The target was a YfcL family protein from Aliidiomarina.

Target sequence: MSNESAVSIIAYAEQLEPVFDHAVETGSDDELFASGYLRGHFDLIVAQCDLAGEHNPEQFWAQLDAALERSKEELNPQDRAHVQNMLTRLKDAG

Starting nanobody sequence: QVQLQESGGGLVQPGGSLRLSCAASGSINSIGKMGWYRQTPGNQRELVATIRLRTSPYYADSLKGRFTISRENAENTVYLQMNSLKPEDTAIYYCKYIQIFLGVGHDSYWGQGTQVTVSS

Modelled complex:
């Protein structure tokens, strides 16, 4: 009856919460900025994937990468680097 | 909810100076960033300078030494001092605030823009 994998994109994203929590607990001001910036895009893409029925993490990461690329011009180079570092930590945990 | 109001634009001769102001209404925090962006005709907005409370500001390389961003916390106001102005600096200057909600995400707010024209 169900032909779905066991894990939804919501559940997948929840597994990554400790990475954000660690950044909030221990991050420098620059890391706190980057974490919050990335979190906004992350949560939006999770919501979009869920509404579309897209639960494949590979598609989620591709969409998140695209969203961050579209917005990068508003950030200075140092903030871009901090966002990329945070993104790498998320991908390594996922 | 944050609203931003720019002021201080106008017409100035080459070599002159202007001081732009961006007044924020509403709650701003120390983690978010205020910044100035400019848009010339036919081009996308480009970053000019950003500042966060208690950290060194960032400036686009081409503008170093001529532009200075500063912040007055008691007034929730960010300033852009522009010196040695050139015709190339003619643009609409926009203030932006990227607000960080720790553990939640972010929002962005733009001002309406203020015109700077450098012409004899």
């Amino acid at each position: 009856m169900s032909n779905e994998s066991a894990v939804s994109i919501i559940a997948y994203a929840e597994q990554l919460e400790p990475v954000f929590d660690h950044a909030v607990e221990t991050g420098s001001d620059d890391e706190l900025f980057a974490s919050g910036y990335l979190r906004g895009h992350f949560d939006l893409i999770v919501a979009q994937c869920d509404l579309a029925g897209e639960h494949n993490p590979e598609q989620f990461w591709a969409q998140l990468d695209a969203a961050l690329e579209r917005s990068k011009e508003e950030l200075n180079p140092q903030d871009r680097a901090h966002v990329q570092n945070m993104l790498t930590r998320l991908k390594d945990a996922g | 909810q944050v609203q931003l109001q720019e002021s201080g634009g106008g017409l100035v001769q080459p070599g002159g100076s202007l001081r732009l102001s961006c007044a924020a209404s509403g709650s701003i925090n120390s983690i978010g960033k205020m910044g100035w962006y400019r848009q010339t005709p036919g081009n996308q907005r480009e970053l000019v300078a950003t500042i966060r409370l208690r950290t060194s500001p960032y400036y686009a390389d081409s503008l170093k030494g001529r532009f200075t961003i500063s912040r007055e916390n008691a007034e929730n106001t960010v300033y852009l001092q522009m010196n040695s102005l050139k015709p190339e600096d003619t643009a609409i200057y926009y203030c932006k605030y990227i607000q960080i909600f720790l553990g939640v995400g972010h929002d962005s707010y733009w001002g309406q823009g203020t015109q700077v024209t450098v012409s004899s």

All the structures and binding changes described here came from a computational model, and none was observed in an experiment.

The first trial changed the nanobody's Ile100 to Phe, counting sequentially along the chain. This isoleucine sat in CDR3 and rested against Phe33, Gly36 and Tyr37 on a target helix. Predicted affinity diminished sharply versus the starting design, which remained our baseline. The variant could not be placed on the target with confidence, so we had no new contacts to read. A glycine flanked by aromatic residues can leave a small hollow on a helix, and a rigid phenyl ring may have been too bulky for it.

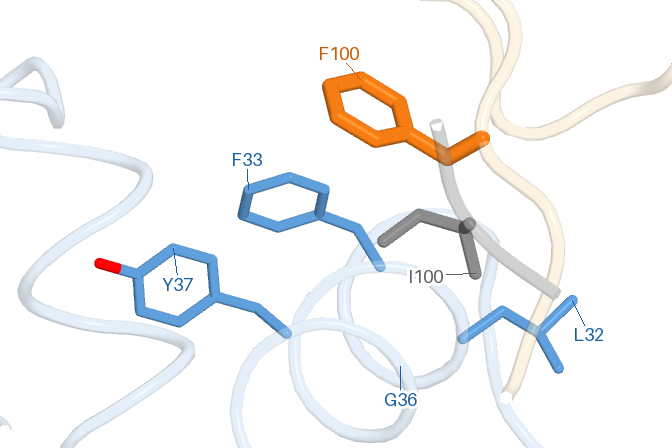
Ile100 to Phe near the target's Leu32, Phe33, Gly36 and Tyr37, with the old side chain in gray, the new one in orange and target residues in blue. These views use one predicted model apiece and draw its polar contacts as dashes; the text counts only contacts that most of the models share.

The next trial took Ile98 to Ser, also in CDR3, where the isoleucine touched the target's Phe33, Tyr37 and Glu74. Carrying serine, the binder formed a far weaker predicted interaction than the baseline did. No reliable pose emerged. Serine is short and polar, so it probably left the aromatic rings of the target without their hydrophobic partner.

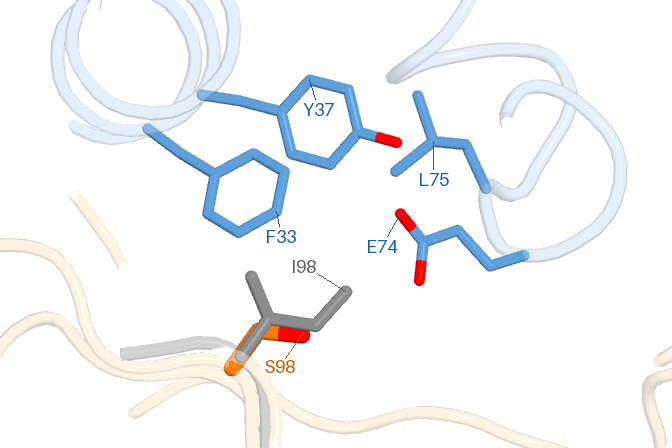
Ile98 to Ser, with the variant laid onto the earlier pose, beside the target's Phe33, Tyr37, Glu74 and Leu75.

Then came Ile100 to Thr, back at the side chain lying against the target's Phe33, Gly36 and Tyr37. The predicted affinity of this variant, set against the baseline, came out behind, and its placement was uncertain. Threonine branches at the beta carbon just as isoleucine does, but it is shorter and carries a hydroxyl. Branching alone was apparently not enough on this nonpolar patch.

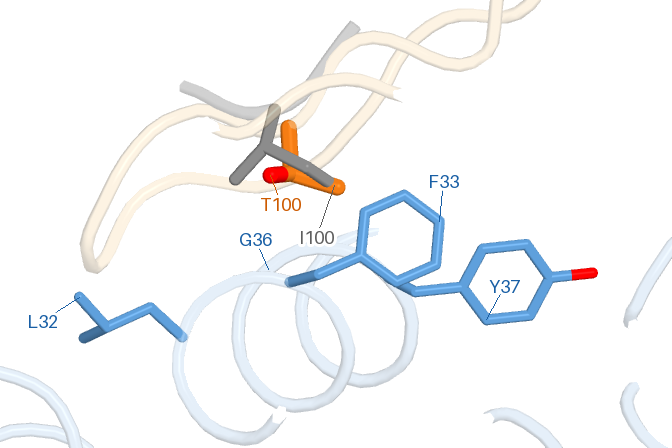
Ile100 to Thr, shown with the target's Leu32, Phe33, Gly36 and Tyr37.

Over in CDR1, we had Ile31 to Leu. The original residue made contact with the target's Asp29, Leu32 and Phe33. The predicted outcome was a loss of binding, and the model settled on no trustworthy arrangement of the complex. Leucine and isoleucine have the same atoms and differ in where they branch, so my tentative reading is that this spot was sensitive to shape.

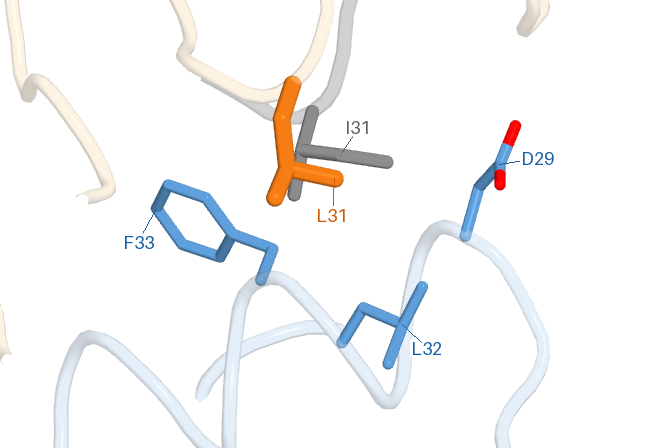
Ile31 to Leu next to the target's Asp29, Leu32 and Phe33.

The following trial changed Ile100 to His, again replacing the side chain that met the target's Phe33, Gly36 and Tyr37. The model suggested that this left affinity much lower than before, and it offered no dependable pose. Histidine brings both a flat ring and polar nitrogens, either of which could have been a poor match here. At this point the baseline was still the starting design.

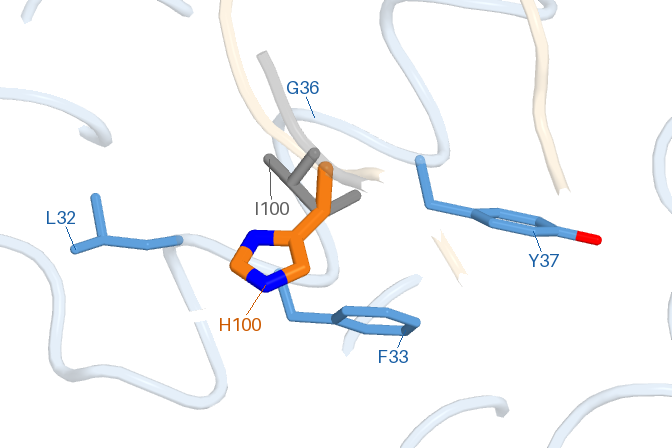
Ile100 to His, with the variant overlaid on the earlier pose, among the target's Leu32, Phe33, Gly36 and Tyr37.

Further along CDR3 came His106 to Phe. The histidine lay against the target's Tyr37, Gly40 and His41, and it made a hydrogen bond to the backbone of that tyrosine. With this substitution adopted, the target was predicted to be held more tightly, so it entered the baseline. Phenylalanine gave up the hydrogen bond, but it kept the same neighbors and also reached the target's Gly36. Glycines leave a helix backbone exposed, and a flat, nonpolar ring lying over them was probably worth more than the polar bond.

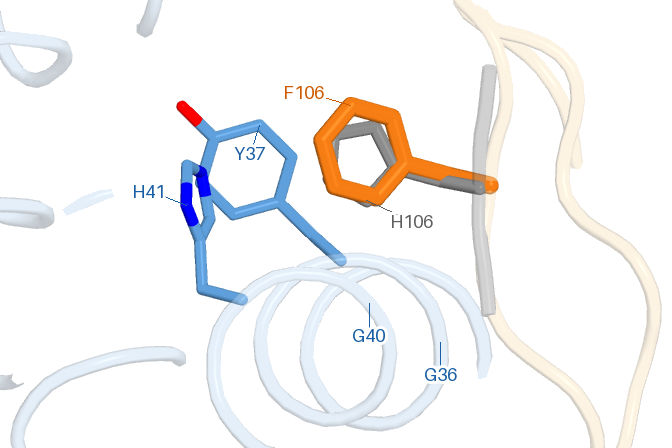
His106 to Phe against the target's Gly36, Tyr37, Gly40 and His41.

From there, the next trial took Phe106 to Trp, replacing the ring that covered the target's Gly36, Tyr37, Gly40 and His41. Predicted affinity fell steeply from the baseline, and phenylalanine stayed. We had no credible bound structure to inspect. One plausible explanation is that the site had room for a single ring but not for the fused rings of tryptophan.

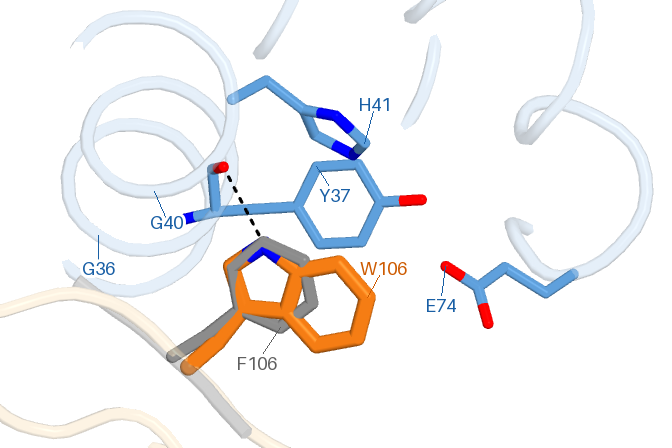
Phe106 to Trp, shown with the target's Gly36, Tyr37, Gly40, His41 and Glu74.

In CDR2, the substitution was Tyr58 to Trp. The tyrosine leaned on the target's Asn76 and Pro77, where a loop runs into a helix. Carrying tryptophan here, the binder formed a stronger predicted interaction than the baseline did, and the change was carried forward. The new ring touched the same residues, while the nanobody's framework Leu47 picked up a contact with the target's Leu75. Aromatic faces pack well against proline, so the broader ring may have covered this surface better, perhaps helped by the added leucine contact.

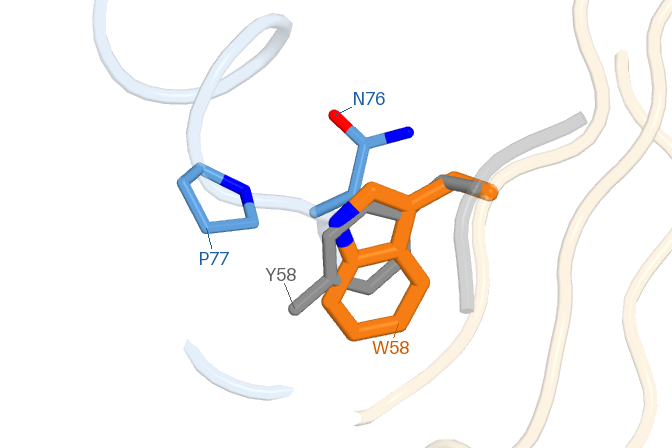
Tyr58 to Trp beside the target's Asn76 and Pro77.

Next was Ile100 to Ala. In the current baseline, the isoleucine touched the target's Phe33 and Gly36. The alanine variant came out far behind in predicted affinity. It still reached Phe33 but no longer met Gly36. Elsewhere, the binder's Ile98 gained contact with the target's Glu74, and the backbone of the binder's Gly103 formed a hydrogen bond to the target's Arg39. These additions evidently did not compensate, most likely because a methyl group left the hollow underfilled.

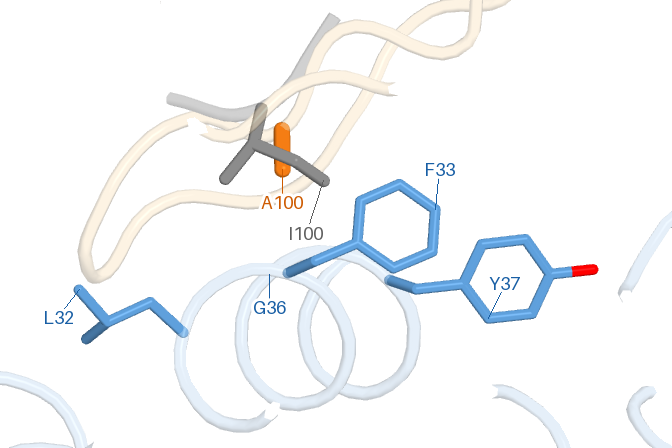
Ile100 to Ala, shown with the target's Leu32, Phe33, Gly36 and Tyr37.

Another trial changed the binder's Lys33 to Leu, in CDR1. The lysine lay against the target's Phe33 and Asp79 and formed a salt bridge with the aspartate. The predicted outcome was a gain in binding, and Leu33 joined Trp58 and Phe106 in the baseline.

Leucine kept only the contact with Phe33, but look at what happened to the binder's Arg52. It left the target's Asp29, came against Phe33 and took over the salt bridge to Asp79. The binder's Phe106, meanwhile, lost touch with the target's Gly36. I would infer that the aromatic ring got a better hydrophobic neighbor while the aspartate still had a positive partner, so removing the lysine cost little.

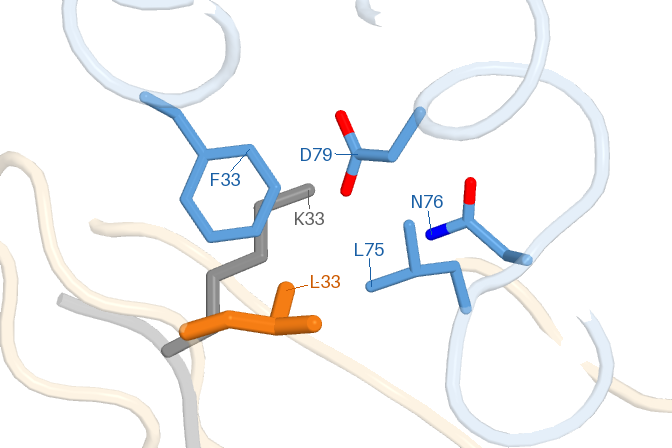
The binder's Lys33 to Leu, with the target's Phe33, Leu75, Asn76 and Asp79.

Nearby came Ile31 to Val, at a residue that now touched the target's Leu32 and Phe33. The model suggested that this left affinity about where it was, and the baseline kept isoleucine. Valine preserved those contacts despite being a carbon shorter. Taken with the leucine result, this hinted that branching close to the backbone mattered more here than length.

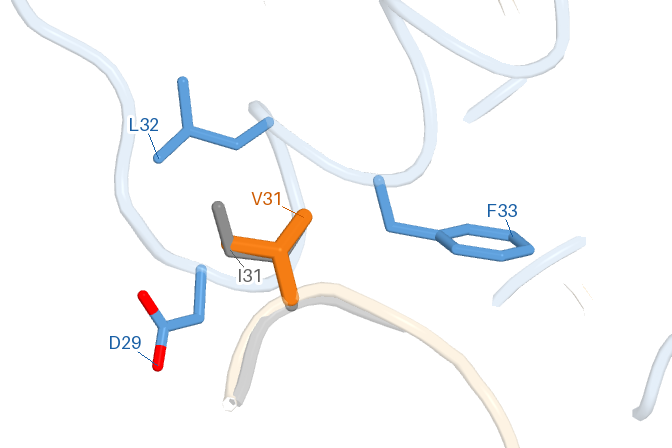
Ile31 to Val next to the target's Asp29, Leu32 and Phe33.

Back in CDR3, the trial was Leu102 to Ile, where the leucine rested on the target's Leu32. Were this substitution adopted, the target would be held about equally tightly, according to the model, so the baseline did not change. Isoleucine kept Leu32 and also reached the target's Val24. Either hydrophobic shape seemed acceptable here, and an extra contact did not by itself bring a predicted gain.

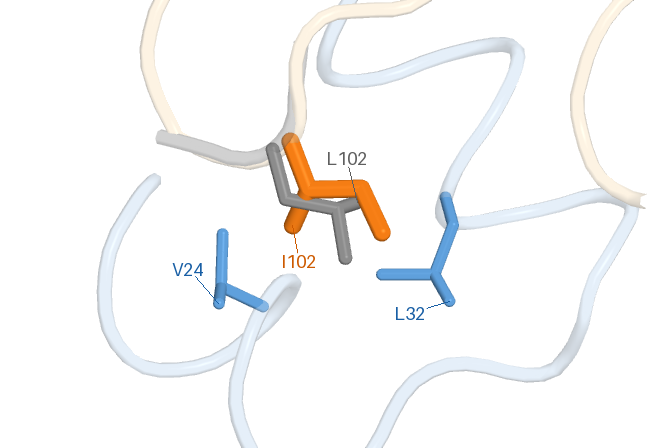
Leu102 to Ile beside the target's Val24 and Leu32.

We then had Arg52 to Glu in CDR2. The arginine packed against the target's Asp30 and Phe33 and made salt bridges to Asp30 and Asp79. Predicted affinity diminished versus the baseline. The glutamate put a negative charge close to those same aspartates, and although the binder's Arg54 gained a contact with the target's Asp29, that did not make up the difference. Trading attraction for repulsion was the likely cause.

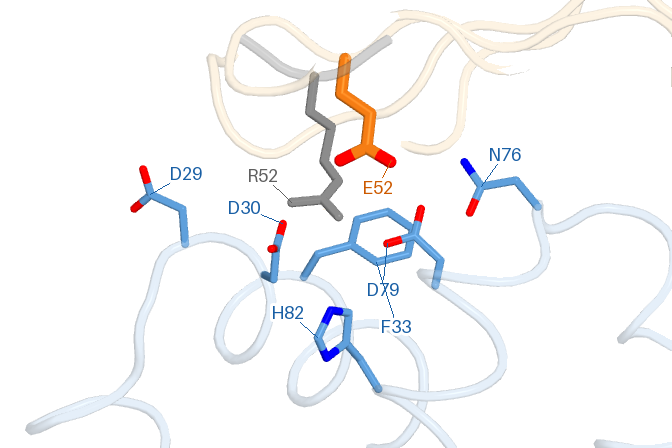
Arg52 to Glu among the target's Asp29, Asp30, Phe33, Asn76, Asp79 and His82.

The next substitution was Ile100 to Pro, with the baseline isoleucine contacting the target's Phe33, Gly36 and Tyr37. Carrying proline, the binder formed a weaker predicted interaction. Proline touched only Phe33, and the binder's Ile98 lost the target's Tyr37, though Leu102 gained the target's Val24 and Phe106 regained its Gly36. The proline ring folds back onto its own backbone, so it probably lacked the reach of isoleucine and may also have shifted the loop.

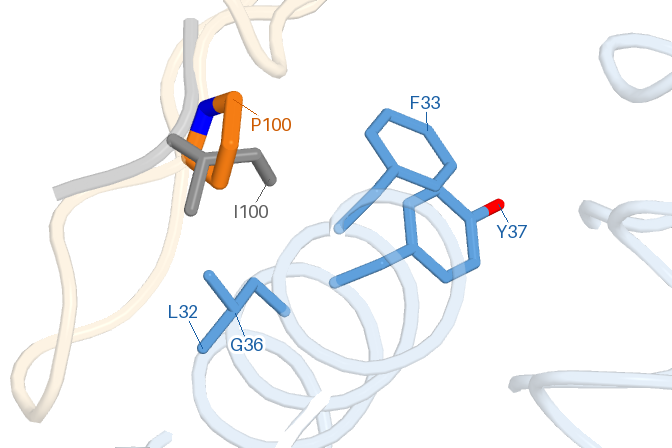
Ile100 to Pro, shown with the target's Leu32, Phe33, Gly36 and Tyr37.

Also in CDR3, a trial changed Gly105 to Arg. The glycine only grazed the target's Gly36, Arg39 and Gly40. Set against the baseline, the predicted affinity of this variant came out far behind. The arginine merely brushed Gly36 and Gly40, so the contacts did not explain a drop of this size. The loop may have needed the backbone freedom of glycine, or a positive charge may have been unwelcome near the target's Arg39.

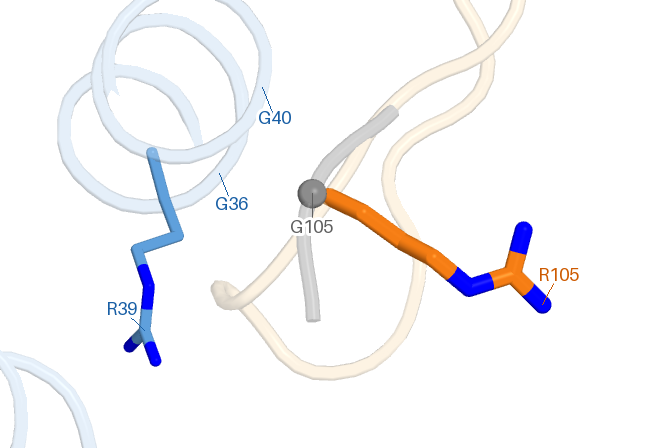
Gly105 to Arg near the target's Gly36, Arg39 and Gly40.

One position along came Phe106 to Arg, replacing the ring that lay on the target's Tyr37, Gly40 and His41. The predicted outcome was a large loss of binding. Arginine still touched Tyr37 and His41, and even made a hydrogen bond to the histidine, but it left Gly40. The binder's Ile98 also lost the target's Phe33. As with the original His106, a hydrogen bond here appeared to be worth less than a well-fitted nonpolar ring.

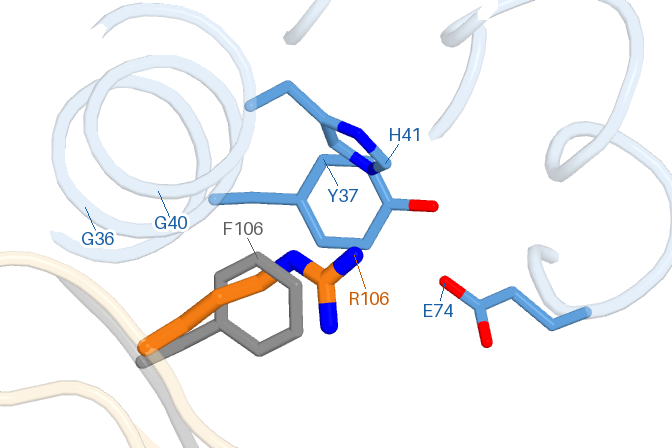
Phe106 to Arg, shown with the target's Gly36, Tyr37, Gly40, His41 and Glu74.

In CDR2, we had Thr55 to Arg, at a residue that made only glancing contact with the target's Asp30. The model suggested that affinity stayed essentially where it was, and threonine was retained. The arginine did form a salt bridge with Asp30. That aspartate already had the binder's Arg52 as a partner, however, and a bridge at the edge of an interface may barely repay the cost of shedding water and fixing a long side chain in place.

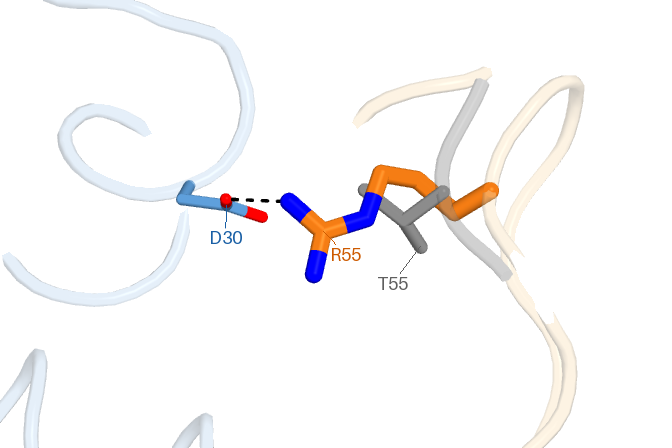
Thr55 to Arg beside the target's Asp30.

Then came Ile100 to Leu, once more at the side chain set against the target's Phe33, Gly36 and Tyr37. Were this substitution adopted, the target would be held more weakly, the model predicted, so isoleucine stayed. Leucine kept Phe33 and Gly36 but missed Tyr37. The binder's Ile31 also lost the target's Leu32, and its Ile98 lost the target's Phe33. With size and hydrophobicity essentially unchanged, the likely problem was shape, which seemed to affect how the neighbors packed as well.

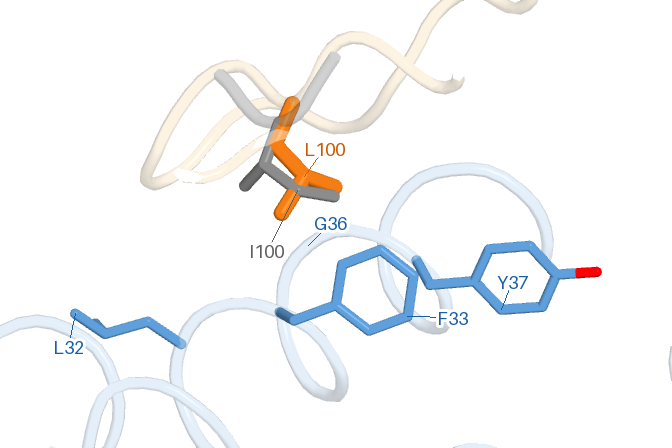
Ile100 to Leu, shown with the target's Leu32, Phe33, Gly36 and Tyr37.

That left, as the best design overall, the nanobody carrying His106 to Phe, Tyr58 to Trp and Lys33 to Leu. Its predicted binding was far better than that of the starting design, and its interface was modelled with confidence.

Final nanobody sequence: QVQLQESGGGLVQPGGSLRLSCAASGSINSIGLMGWYRQTPGNQRELVATIRLRTSPWYADSLKGRFTISRENAENTVYLQMNSLKPEDTAIYYCKYIQIFLGVGFDSYWGQGTQVTVSS

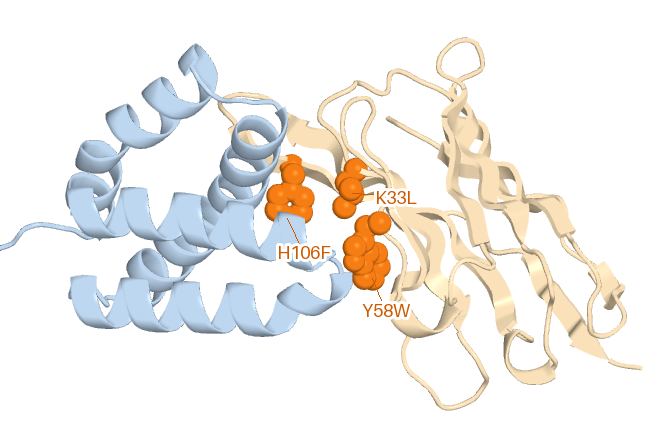
The whole final complex, with the target in pale blue, the binder in pale orange and the side chains that differ from the start as orange spheres.

So what did this target want from a binder? Above all, the predictions favored closely fitted hydrophobic side chains along the helix face running from its Leu32 to His41. The binder's Ile31, Leu33, Ile98 and Ile100 gathered around the target's Phe33, and at position 100 isoleucine outdid every replacement tried. Position 106 did best with phenylalanine, while position 31 accepted isoleucine or valine and position 102 leucine or isoleucine.

Around that core, the predictions favored tryptophan at binder position 58, over the target's Asn76 and Pro77, and a positive side chain at 52, between the target's Asp30 and Asp79. The final model also paired the binder's Arg54 with the target's Asp29, its Tyr37 and Lys96 with the target's Glu74, its Thr50 with the target's Asn76, and its Leu47 with the target's Leu75 and Asn76, though none of those binder positions was varied.

The things to avoid, on these predictions, were shrinking or adding polarity to the binder's Ile98 or Ile100, putting a ring at 100, using leucine at 31 or 100, placing tryptophan or arginine at 106, giving up Gly105 for arginine, and facing the target's aspartates with a negative charge.